# Redesigning a Nanobody Against a PapB/FocB Regulator

A lysine on one of the target's helices sits among the binder's acidic and hydrophobic side chains, its long stem and charged tip both in use. The target is a PapB/FocB family fimbrial expression transcriptional regulator from Enterobacteriaceae, and the binder is a 118-residue nanobody. All structures and binding effects here are computed, not measured, and could be mistaken.

Target: MSSLLNGGKMFLHLRPGEVSDEMFYSLIDLSSIRSEKVVNALRDHFVESKRRVDVCSKYNVNPGYLSIKIKELQGINSKAINYYQHYNQKMGVTKIS

Starting nanobody: EVQLQESGGGLVQAGGSLRLSCAASGSTISNYEAGWYRQAPGKQREVVAVINPFGSTGYVDSVKGRFTISRDNAKNTVYLQMNSLKPEDTAVYYCNVEDIDDPGLEEWGKGTLVTVSS

This is the structural model for those sequences.
Amino acid sequence: MSSLLNGGKMFLHLRPGEVSDEMFYSLIDLSSIRSEKVVNALRDHFVESKRRVDVCSKYNVNPGYLSIKIKELQGINSKAINYYQHYNQKMGVTKIS
Amino acid sequence: EVQLQESGGGLVQAGGSLRLSCAASGSTISNYEAGWYRQAPGKQREVVAVINPFGSTGYVDSVKGRFTISRDNAKNTVYLQMNSLKPEDTAVYYCNVEDIDDPGLEEWGKGTLVTVSS
């Protein structure tokens, strides 16, 4: 039985206010999210650090729906990080920090 | 610290129903957003349904109309009613709670297996 099943915190999470426009729109492009109001709400949340309740009110977006879309972007981010880690290991690219 | 324990998984025929429960202990979860996720063999964990502290719910399209998330704050428990089950719903189902005001502060259950036979 692996302790990794106890709700591990091994993944980097997108944090509100720590996502650039470039990062944000790259994630949107990888997603199926196309509604302008939903994209704007997600941008205000991730790029401008606006609270979820505030963006839902501003753009008239259902809170449960927004939450699903936030979690979809977090999943895409996790996949991208996982891919990049394997790419670095396989291709020998040194991480630039 | 919150600990989560899922139950209610099992083997069911296609078209059948199951009700999953996620009991929380260690602290109340009434101010947390709760969710159900699933992971099929060889796939990444994906969100299924969410419910916020105010009762607003969200679902992925593949389960909308078939699954219902609910919570009973008095029992510190979250539920997933799964109706009209399909073989593609076969997965390990995980409960999650997340602090809506503190992103990244979350806890996961150990998971419960749901197998839907054709």
């Amino acid at each position: 039985m692996s302790s990794l099943l106890n709700g591990g915190k091994m993944f980097l999470h997108l944090r509100p206010g720590e996502v650039s426009d470039e990062m944000f729109y790259s994630l949107i492009d990888l997603s199926s999210i196309r509604s302008e109001k939903v994209v704007n709400a997600l941008r205000d949340h991730f790029v401008e650090s606006k609270r979820r309740v505030d963006v839902c009110s501003k753009y008239n977006v259902n809170p449960g729906y927004l939450s699903i879309k936030i979690k979809e972007l977090q999943g895409i981010n996790s996949k991208a990080i996982n891919y990049y880690q394997h790419y670095n290991q396989k291709m020998g690219v040194t991480k630039i920090s | 610290e919150v600990q989560l324990q899922e139950s209610g998984g099992g083997l069911v025929q296609a078209g059948g129903s199951l009700r999953l429960s996620c009991a929380a202990s260690g602290s109340t979860i009434s101010n947390y957003e709760a969710g159900w996720y699933r992971q099929a063999p060889g796939k990444q964990r994906e969100v299924v349904a969410v419910i916020n502290p105010f009762g607003s719910t969200g679902y992925v399209d593949s389960v909308k109309g078939r699954f219902t998330i609910s919570r009973d704050n008095a029992k510190n428990t979250v539920y997933l009613q799964m109706n009209s089950l399909k073989p593609e719903d076969t997965a390990v189902y995980y409960c999650n709670v997340e602090d809506i005001d503190d992103p990244g502060l979350e806890e996961w259950g150990k998971g419960t297996l749901v197998t839907v036979s054709s």

Numbering runs sequentially along each chain, not by an antibody scheme. The lysine is the target's Lys71, which forms salt bridges with the binder's Glu33 and Glu98 and rests against its Tyr37, Val47 and Val50. Each variant is built on the best design so far and compared with it.

## Y59K+I100V

Q: Is Y59K+I100V worth pursuing for binding?

A: Not for binding, which is predicted to stay about the same. Lys59 in CDR2 only grazes the target's Ile68, as tyrosine does. In CDR3, the shorter Val100 gives up isoleucine's contact with the target's Arg52, apparently at little cost. The starting design stays.

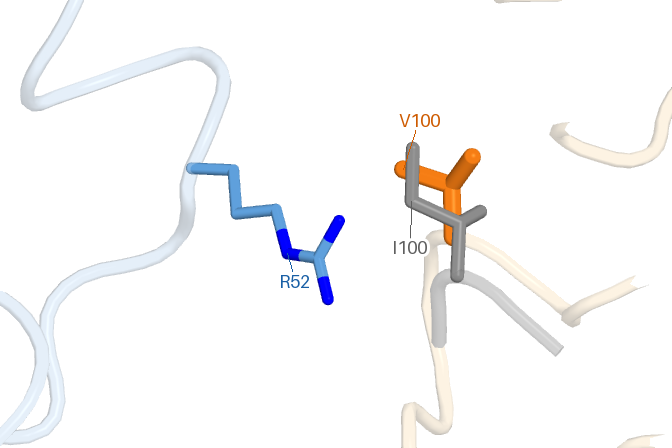
I100V near the target's Arg52, with the old side chain gray, the new one orange and target residues blue. Each close-up shows one of several predicted models, with close polar atoms joined by dashes; the text goes by what most predictions agree on, which may be fewer bonds.

## V50W

Q: Verdict on V50W?

A: Strongly detrimental, by prediction. Val50 in CDR2 nestles against the target's Gly64, Ile68 and Lys71. With tryptophan, the nanobody docks differently, and Trp50 meets the target's Lys9, Leu12 and Met10 backbone instead. The large ring probably cannot fit against the helix.

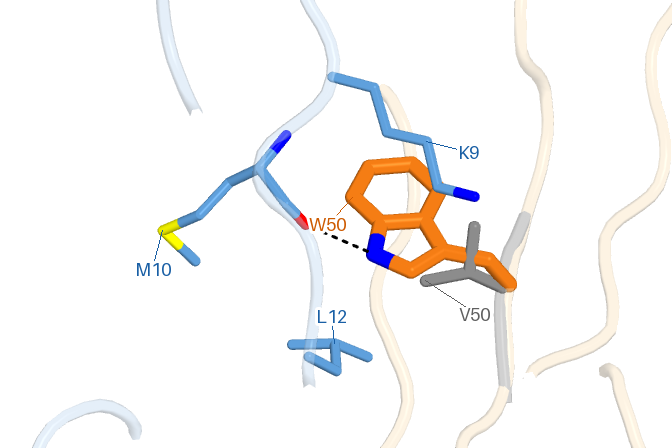
V50W with target Lys9, Met10 and Leu12, the old binder overlaid on the new pose.

## I100L

Q: Would I100L tighten or loosen the grip on the target?

A: Tighten it, in the model. Ile100 leans against the target's Arg52, whereas Leu100 hydrogen-bonds to it through the binder's backbone. Moving the side chain's branch outward may let the loop settle into that geometry. I100L is carried forward.

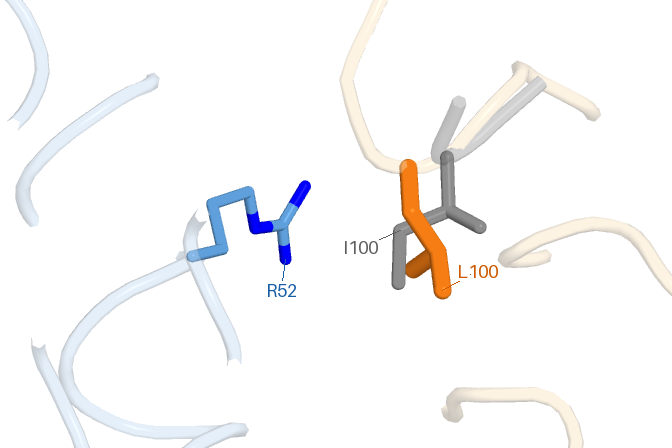
I100L beside the target's Arg52.

## D101Q+P103R

Q: Would swapping the best design so far for D101Q+P103R improve our hit?

A: No, it is a predicted setback. In CDR3, Asp101 touches the target's Arg51 and hydrogen-bonds to its Arg52 backbone, while Pro103 lies against its His13 and Pro16. Neither replacement holds a contact, and the binder shifts. Removing an acid and adding a base plausibly suits this arginine-rich surface poorly.

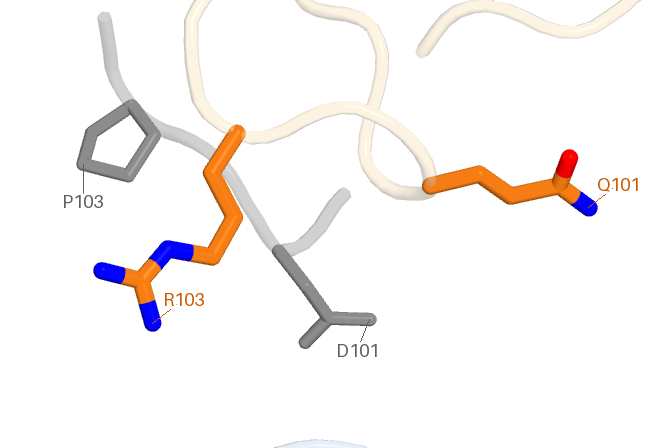
D101Q+P103R, the old binder overlaid on the new pose, with no target residue near enough to draw.

## Y59F+E98D

Q: What does Y59F+E98D do to affinity?

A: It reduces predicted affinity. Phe59 still skims the target's Ile68, Asp98 in CDR3 keeps the salt bridge to its Lys71, and the binder's Tyr37 gains a hydrogen bond to that lysine. These contacts do not explain the decline.

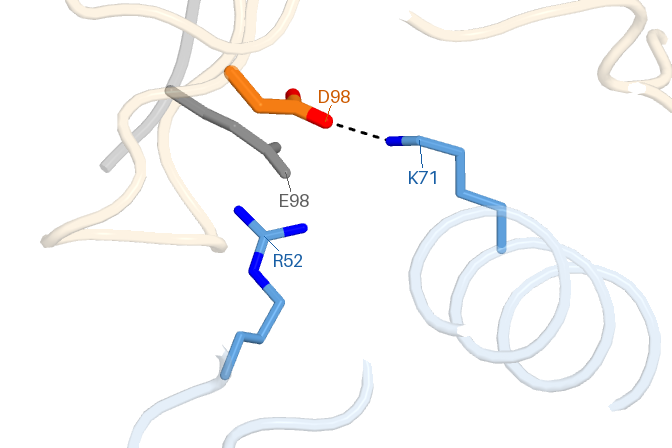
E98D with the target's Arg52 and Lys71.

## E33L+D101A

Q: What happens to binding if we go with E33L+D101A?

A: Predicted binding gets much weaker. Glu33 in CDR1 bridges the target's Arg52 and Lys71 and hydrogen-bonds to its Ser67, while Asp101 engages its Arg51 and Arg52. Hydrocarbon side chains cannot supply that polar chemistry, which may be why no reliable binding arrangement emerges.

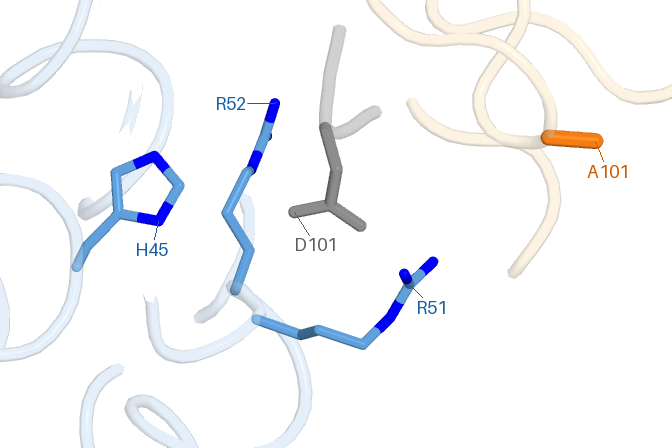
D101A with target His45, Arg51 and Arg52, the variant overlaid on the earlier design's pose.

## E98D+E106W

Q: Is E98D+E106W worth pursuing?

A: No, it is expected to bind worse. Asp98 now pairs with the target's Arg52 as well as Lys71, and the binder's Tyr37 again hydrogen-bonds to Lys71. However, Trp106 in CDR3 loses glutamate's hydrogen bond to the target's His13 and finds no replacement. An extra salt bridge does not guarantee a better design.

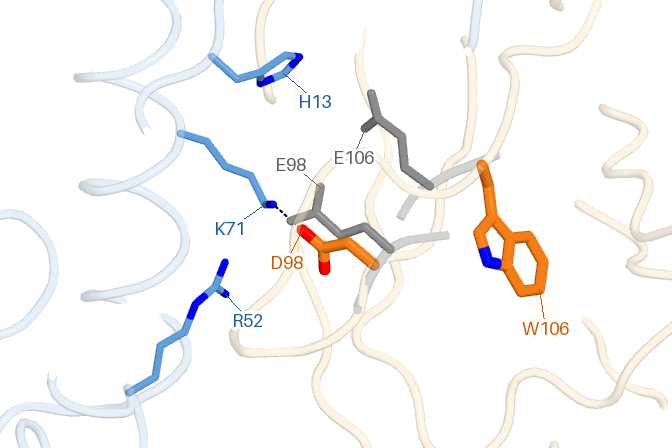
E98D+E106W with the target's His13, Arg52 and Lys71.

## Y59N+D102A

Q: Verdict on Y59N+D102A?

A: Detrimental, as modelled. Asn59 remains marginal at the target's Ile68, but Ala102 in CDR3 cannot keep aspartate's salt bridge to its Arg15, a likely cost. Framework Gln44 also loses a hydrogen bond to the target's Gly75 backbone. New contacts from the binder's Val60 and Leu100 do not compensate.

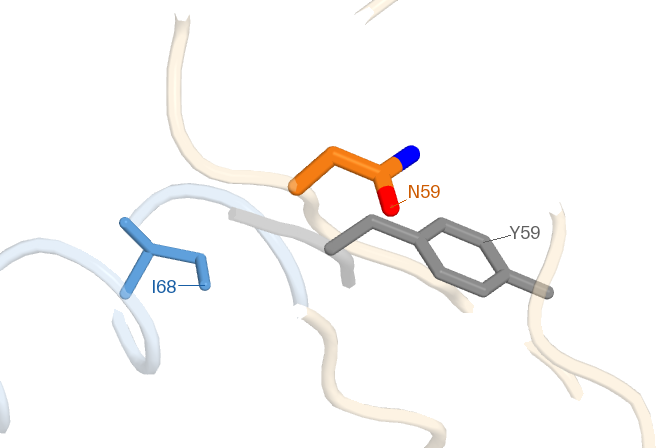
Y59N beside the target's Ile68.

## S56R+Y59E

Q: Would S56R+Y59E tighten or loosen the grip?

A: Loosen it, the prediction says. Ser56 in CDR2 touches the target's Pro63 and hydrogen-bonds to its Gly64 backbone. Arg56 keeps only the proline contact, perhaps being too long for that close bond. Glu59 hardly reaches the target's Ile68, and the binder's Gln44 again loses its hydrogen bond.

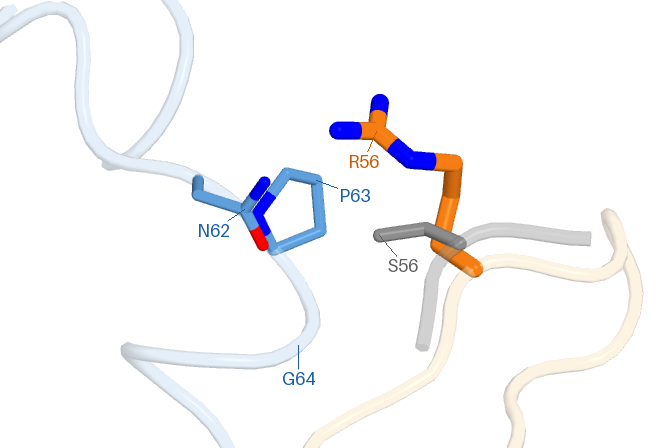
S56R with the target's Asn62, Pro63 and Gly64.

## S56G+E106Q

Q: Would switching to S56G+E106Q improve our hit?

A: No, it computes as a setback. Gln106 preserves the hydrogen bond to the target's His13, but Gly56 surrenders serine's contacts with its Pro63 and Gly64. The binder's Val50 picks up Gly64, while its Gln44 lets go of the Gly75 backbone. Either the lost hydroxyl or the lost charge could matter.

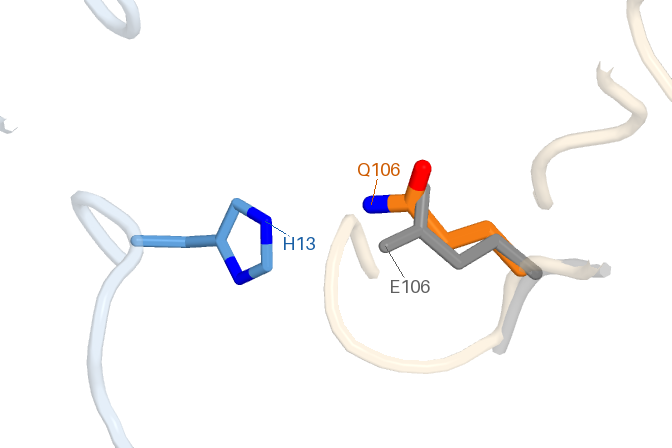
E106Q beside the target's His13.

## V50T+G104W

Q: What does V50T+G104W do to affinity?

A: It raises predicted affinity. Threonine is about valine's size, so Thr50 stays against the target's Lys71, trading the Ile68 contact for a hydrogen bond to Ser67. In CDR3, where Gly104 has no lasting partner, tryptophan spreads across the target's Phe11, His13 and Arg15, good company for an aromatic ring.

Either substitution could drive the gain, which comes despite the binder's Ser56 losing its contacts and its Tyr37 leaving Lys71. Both are carried forward.

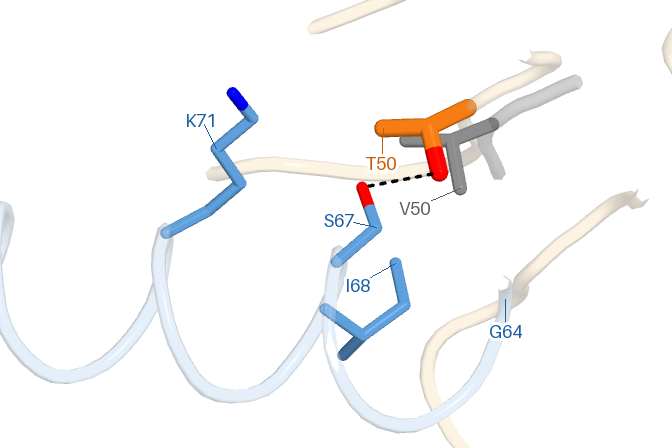
V50T with the target's Gly64, Ser67, Ile68 and Lys71.

## D101G+E106V

Q: What happens to binding with D101G+E106V?

A: It becomes far weaker in the model. Gly101 releases the target's Arg51 and Arg52, and Val106 releases its His13. The binder's Gln44 and Leu100 also lose hydrogen bonds, and Asp102 its salt bridge, though Glu98 gains one to Arg52. The spreading damage suggests that CDR3 loses its seating.

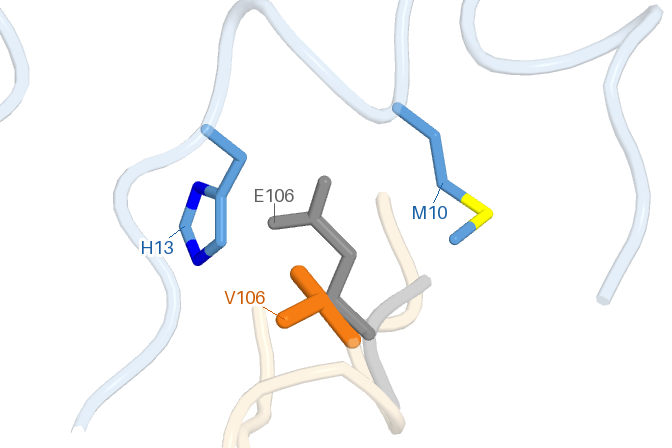
E106V with the target's Met10 and His13.

## N52D+E98H

Q: Is N52D+E98H worth pursuing?

A: Yes, it is predicted to bind better. The binder's Asp52 in CDR2 just brushes the target's Pro63, like the asparagine before it. His98 exchanges the Lys71 salt bridge for a hydrogen bond and lies against both that lysine and the target's Leu12.

The binder's Tyr37 gains contacts with Phe11 and Lys71, and its Phe54 with Val53, while Pro103 and Glu106 leave the target's His13. Better packing may outweigh the lost charge pair, though neither substitution is tested alone. Both are carried forward.

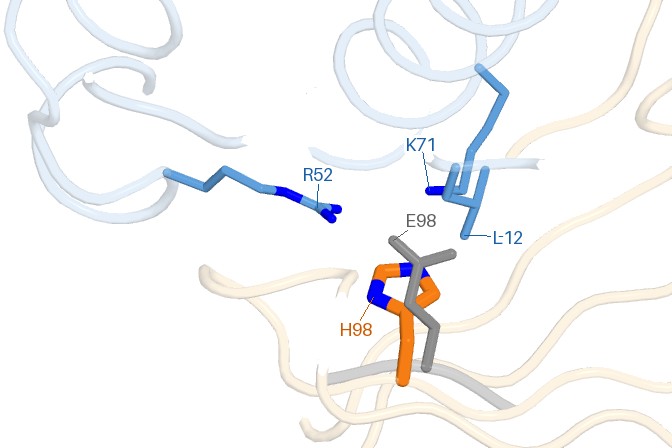
E98H with the target's Leu12, Arg52 and Lys71.

## E33Y+D102Y

Q: Verdict on E33Y+D102Y?

A: Predicted to be severely detrimental. Glu33 pairs with the target's Arg52 and Lys71, and Asp102 with its Arg15. Bulky, neutral tyrosines cannot form those salt bridges, a plausible reason why the complex no longer takes a trustworthy shape.

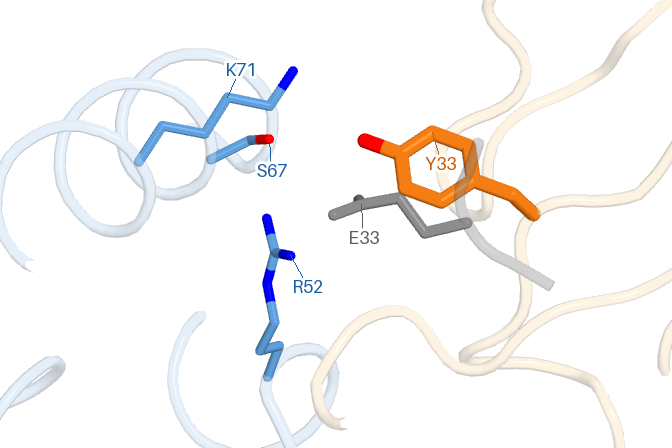
E33Y with the target's Arg52, Ser67 and Lys71.

## D52S+F54L

Q: Would D52S+F54L tighten or loosen the grip?

A: It is expected to loosen it. The binder's Ser52 drifts from the target's Pro63, and Leu54 in CDR2 misses the Val53 contact that phenylalanine makes, perhaps for lack of reach. His98 also leaves the target's Leu12. The return of Pro103 and Glu106 to its His13 is not enough.

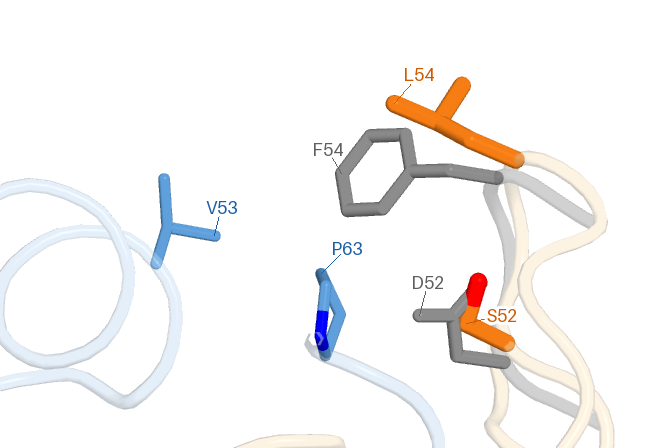
D52S+F54L with the target's Val53 and Pro63.

## T57I+G58A

Q: Would moving to T57I+G58A improve our hit?

A: No, it is a large predicted setback. In CDR2, Thr57 and Gly58 only lightly touch the target's Gly64, with Gly58 also near its Ile68. The variant has no dependable docked position. Such slight contacts explain little, but added bulk may crowd the helix or distort the loop.

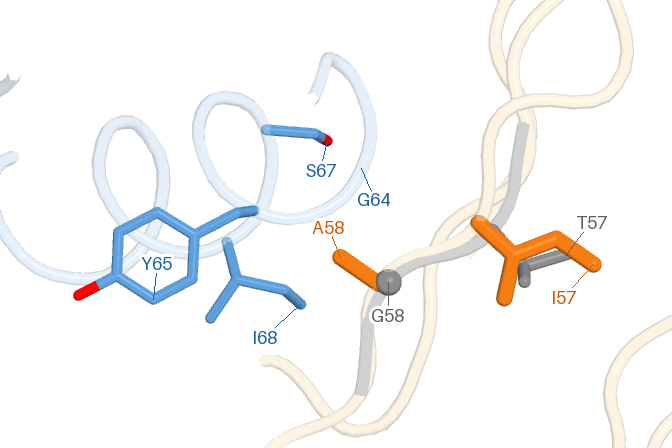
T57I+G58A with target Gly64, Tyr65, Ser67 and Ile68, the variant overlaid on the earlier design's pose.

## D52G+D102E

Q: What does D52G+D102E do to affinity?

A: It lowers computed affinity. The binder's Gly52 loses touch with the target's Pro63, and Glu102, despite keeping the charge, misses its Arg15. The nanobody shifts, and its Phe54, His98 and Leu100 each lose an interaction. The longer acid or the more flexible glycine could be responsible.

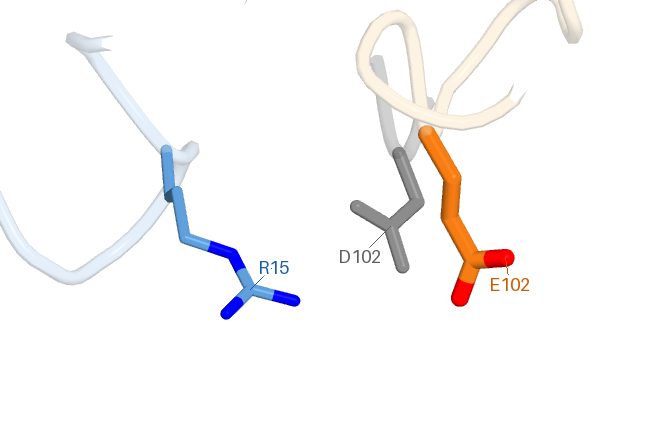
D102E near the target's Arg15.

## What this target wants

The best design overall is I100L+V50T+G104W+N52D+E98H, with a confidently modelled interface and far better predicted binding than the start.

Final nanobody: EVQLQESGGGLVQAGGSLRLSCAASGSTISNYEAGWYRQAPGKQREVVATIDPFGSTGYVDSVKGRFTISRDNAKNTVYLQMNSLKPEDTAVYYCNVHDLDDPWLEEWGKGTLVTVSS

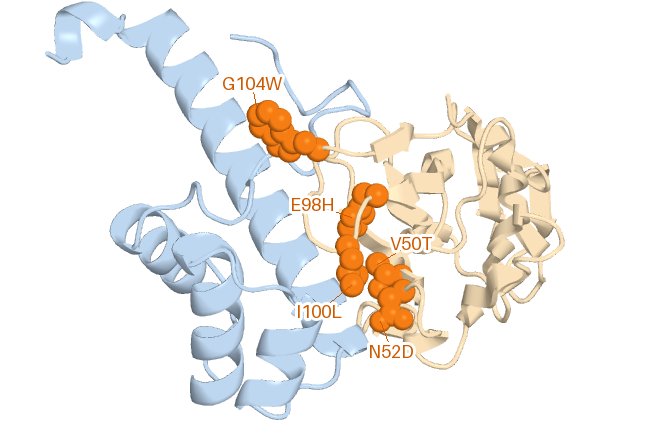
The whole final complex, target pale blue and binder pale orange, with side chains that differ from the start as orange spheres.

The predictions favor acids facing the target's basic residues: Glu33 for Arg52 and Lys71, Asp101 for Arg51 and the Arg52 backbone, and Asp102 for Arg15. Every variant replacing one fares worse, though always with a second substitution alongside.

Around the target's Lys71, they favor a snug, partly polar surround of Tyr37, Val47, a small Thr50 and His98. Leu100 suits the target's Arg52, and is the only gain traced to a single substitution. Aromatics cover the flanks, with Phe54 on the target's Val53, Trp104 on its His13 and Arg15, and framework Trp108 on its Gly8 and Phe11. Framework Gln44 holds the target's Gly75 and Lys79.

The modelling argues against a large ring at binder position 50, added bulk at 57 and 58 together, and stripping the acids from positions 33, 101 and 102. Keeping the charge may not suffice either, since variants carrying E98D or D102E also lose predicted binding.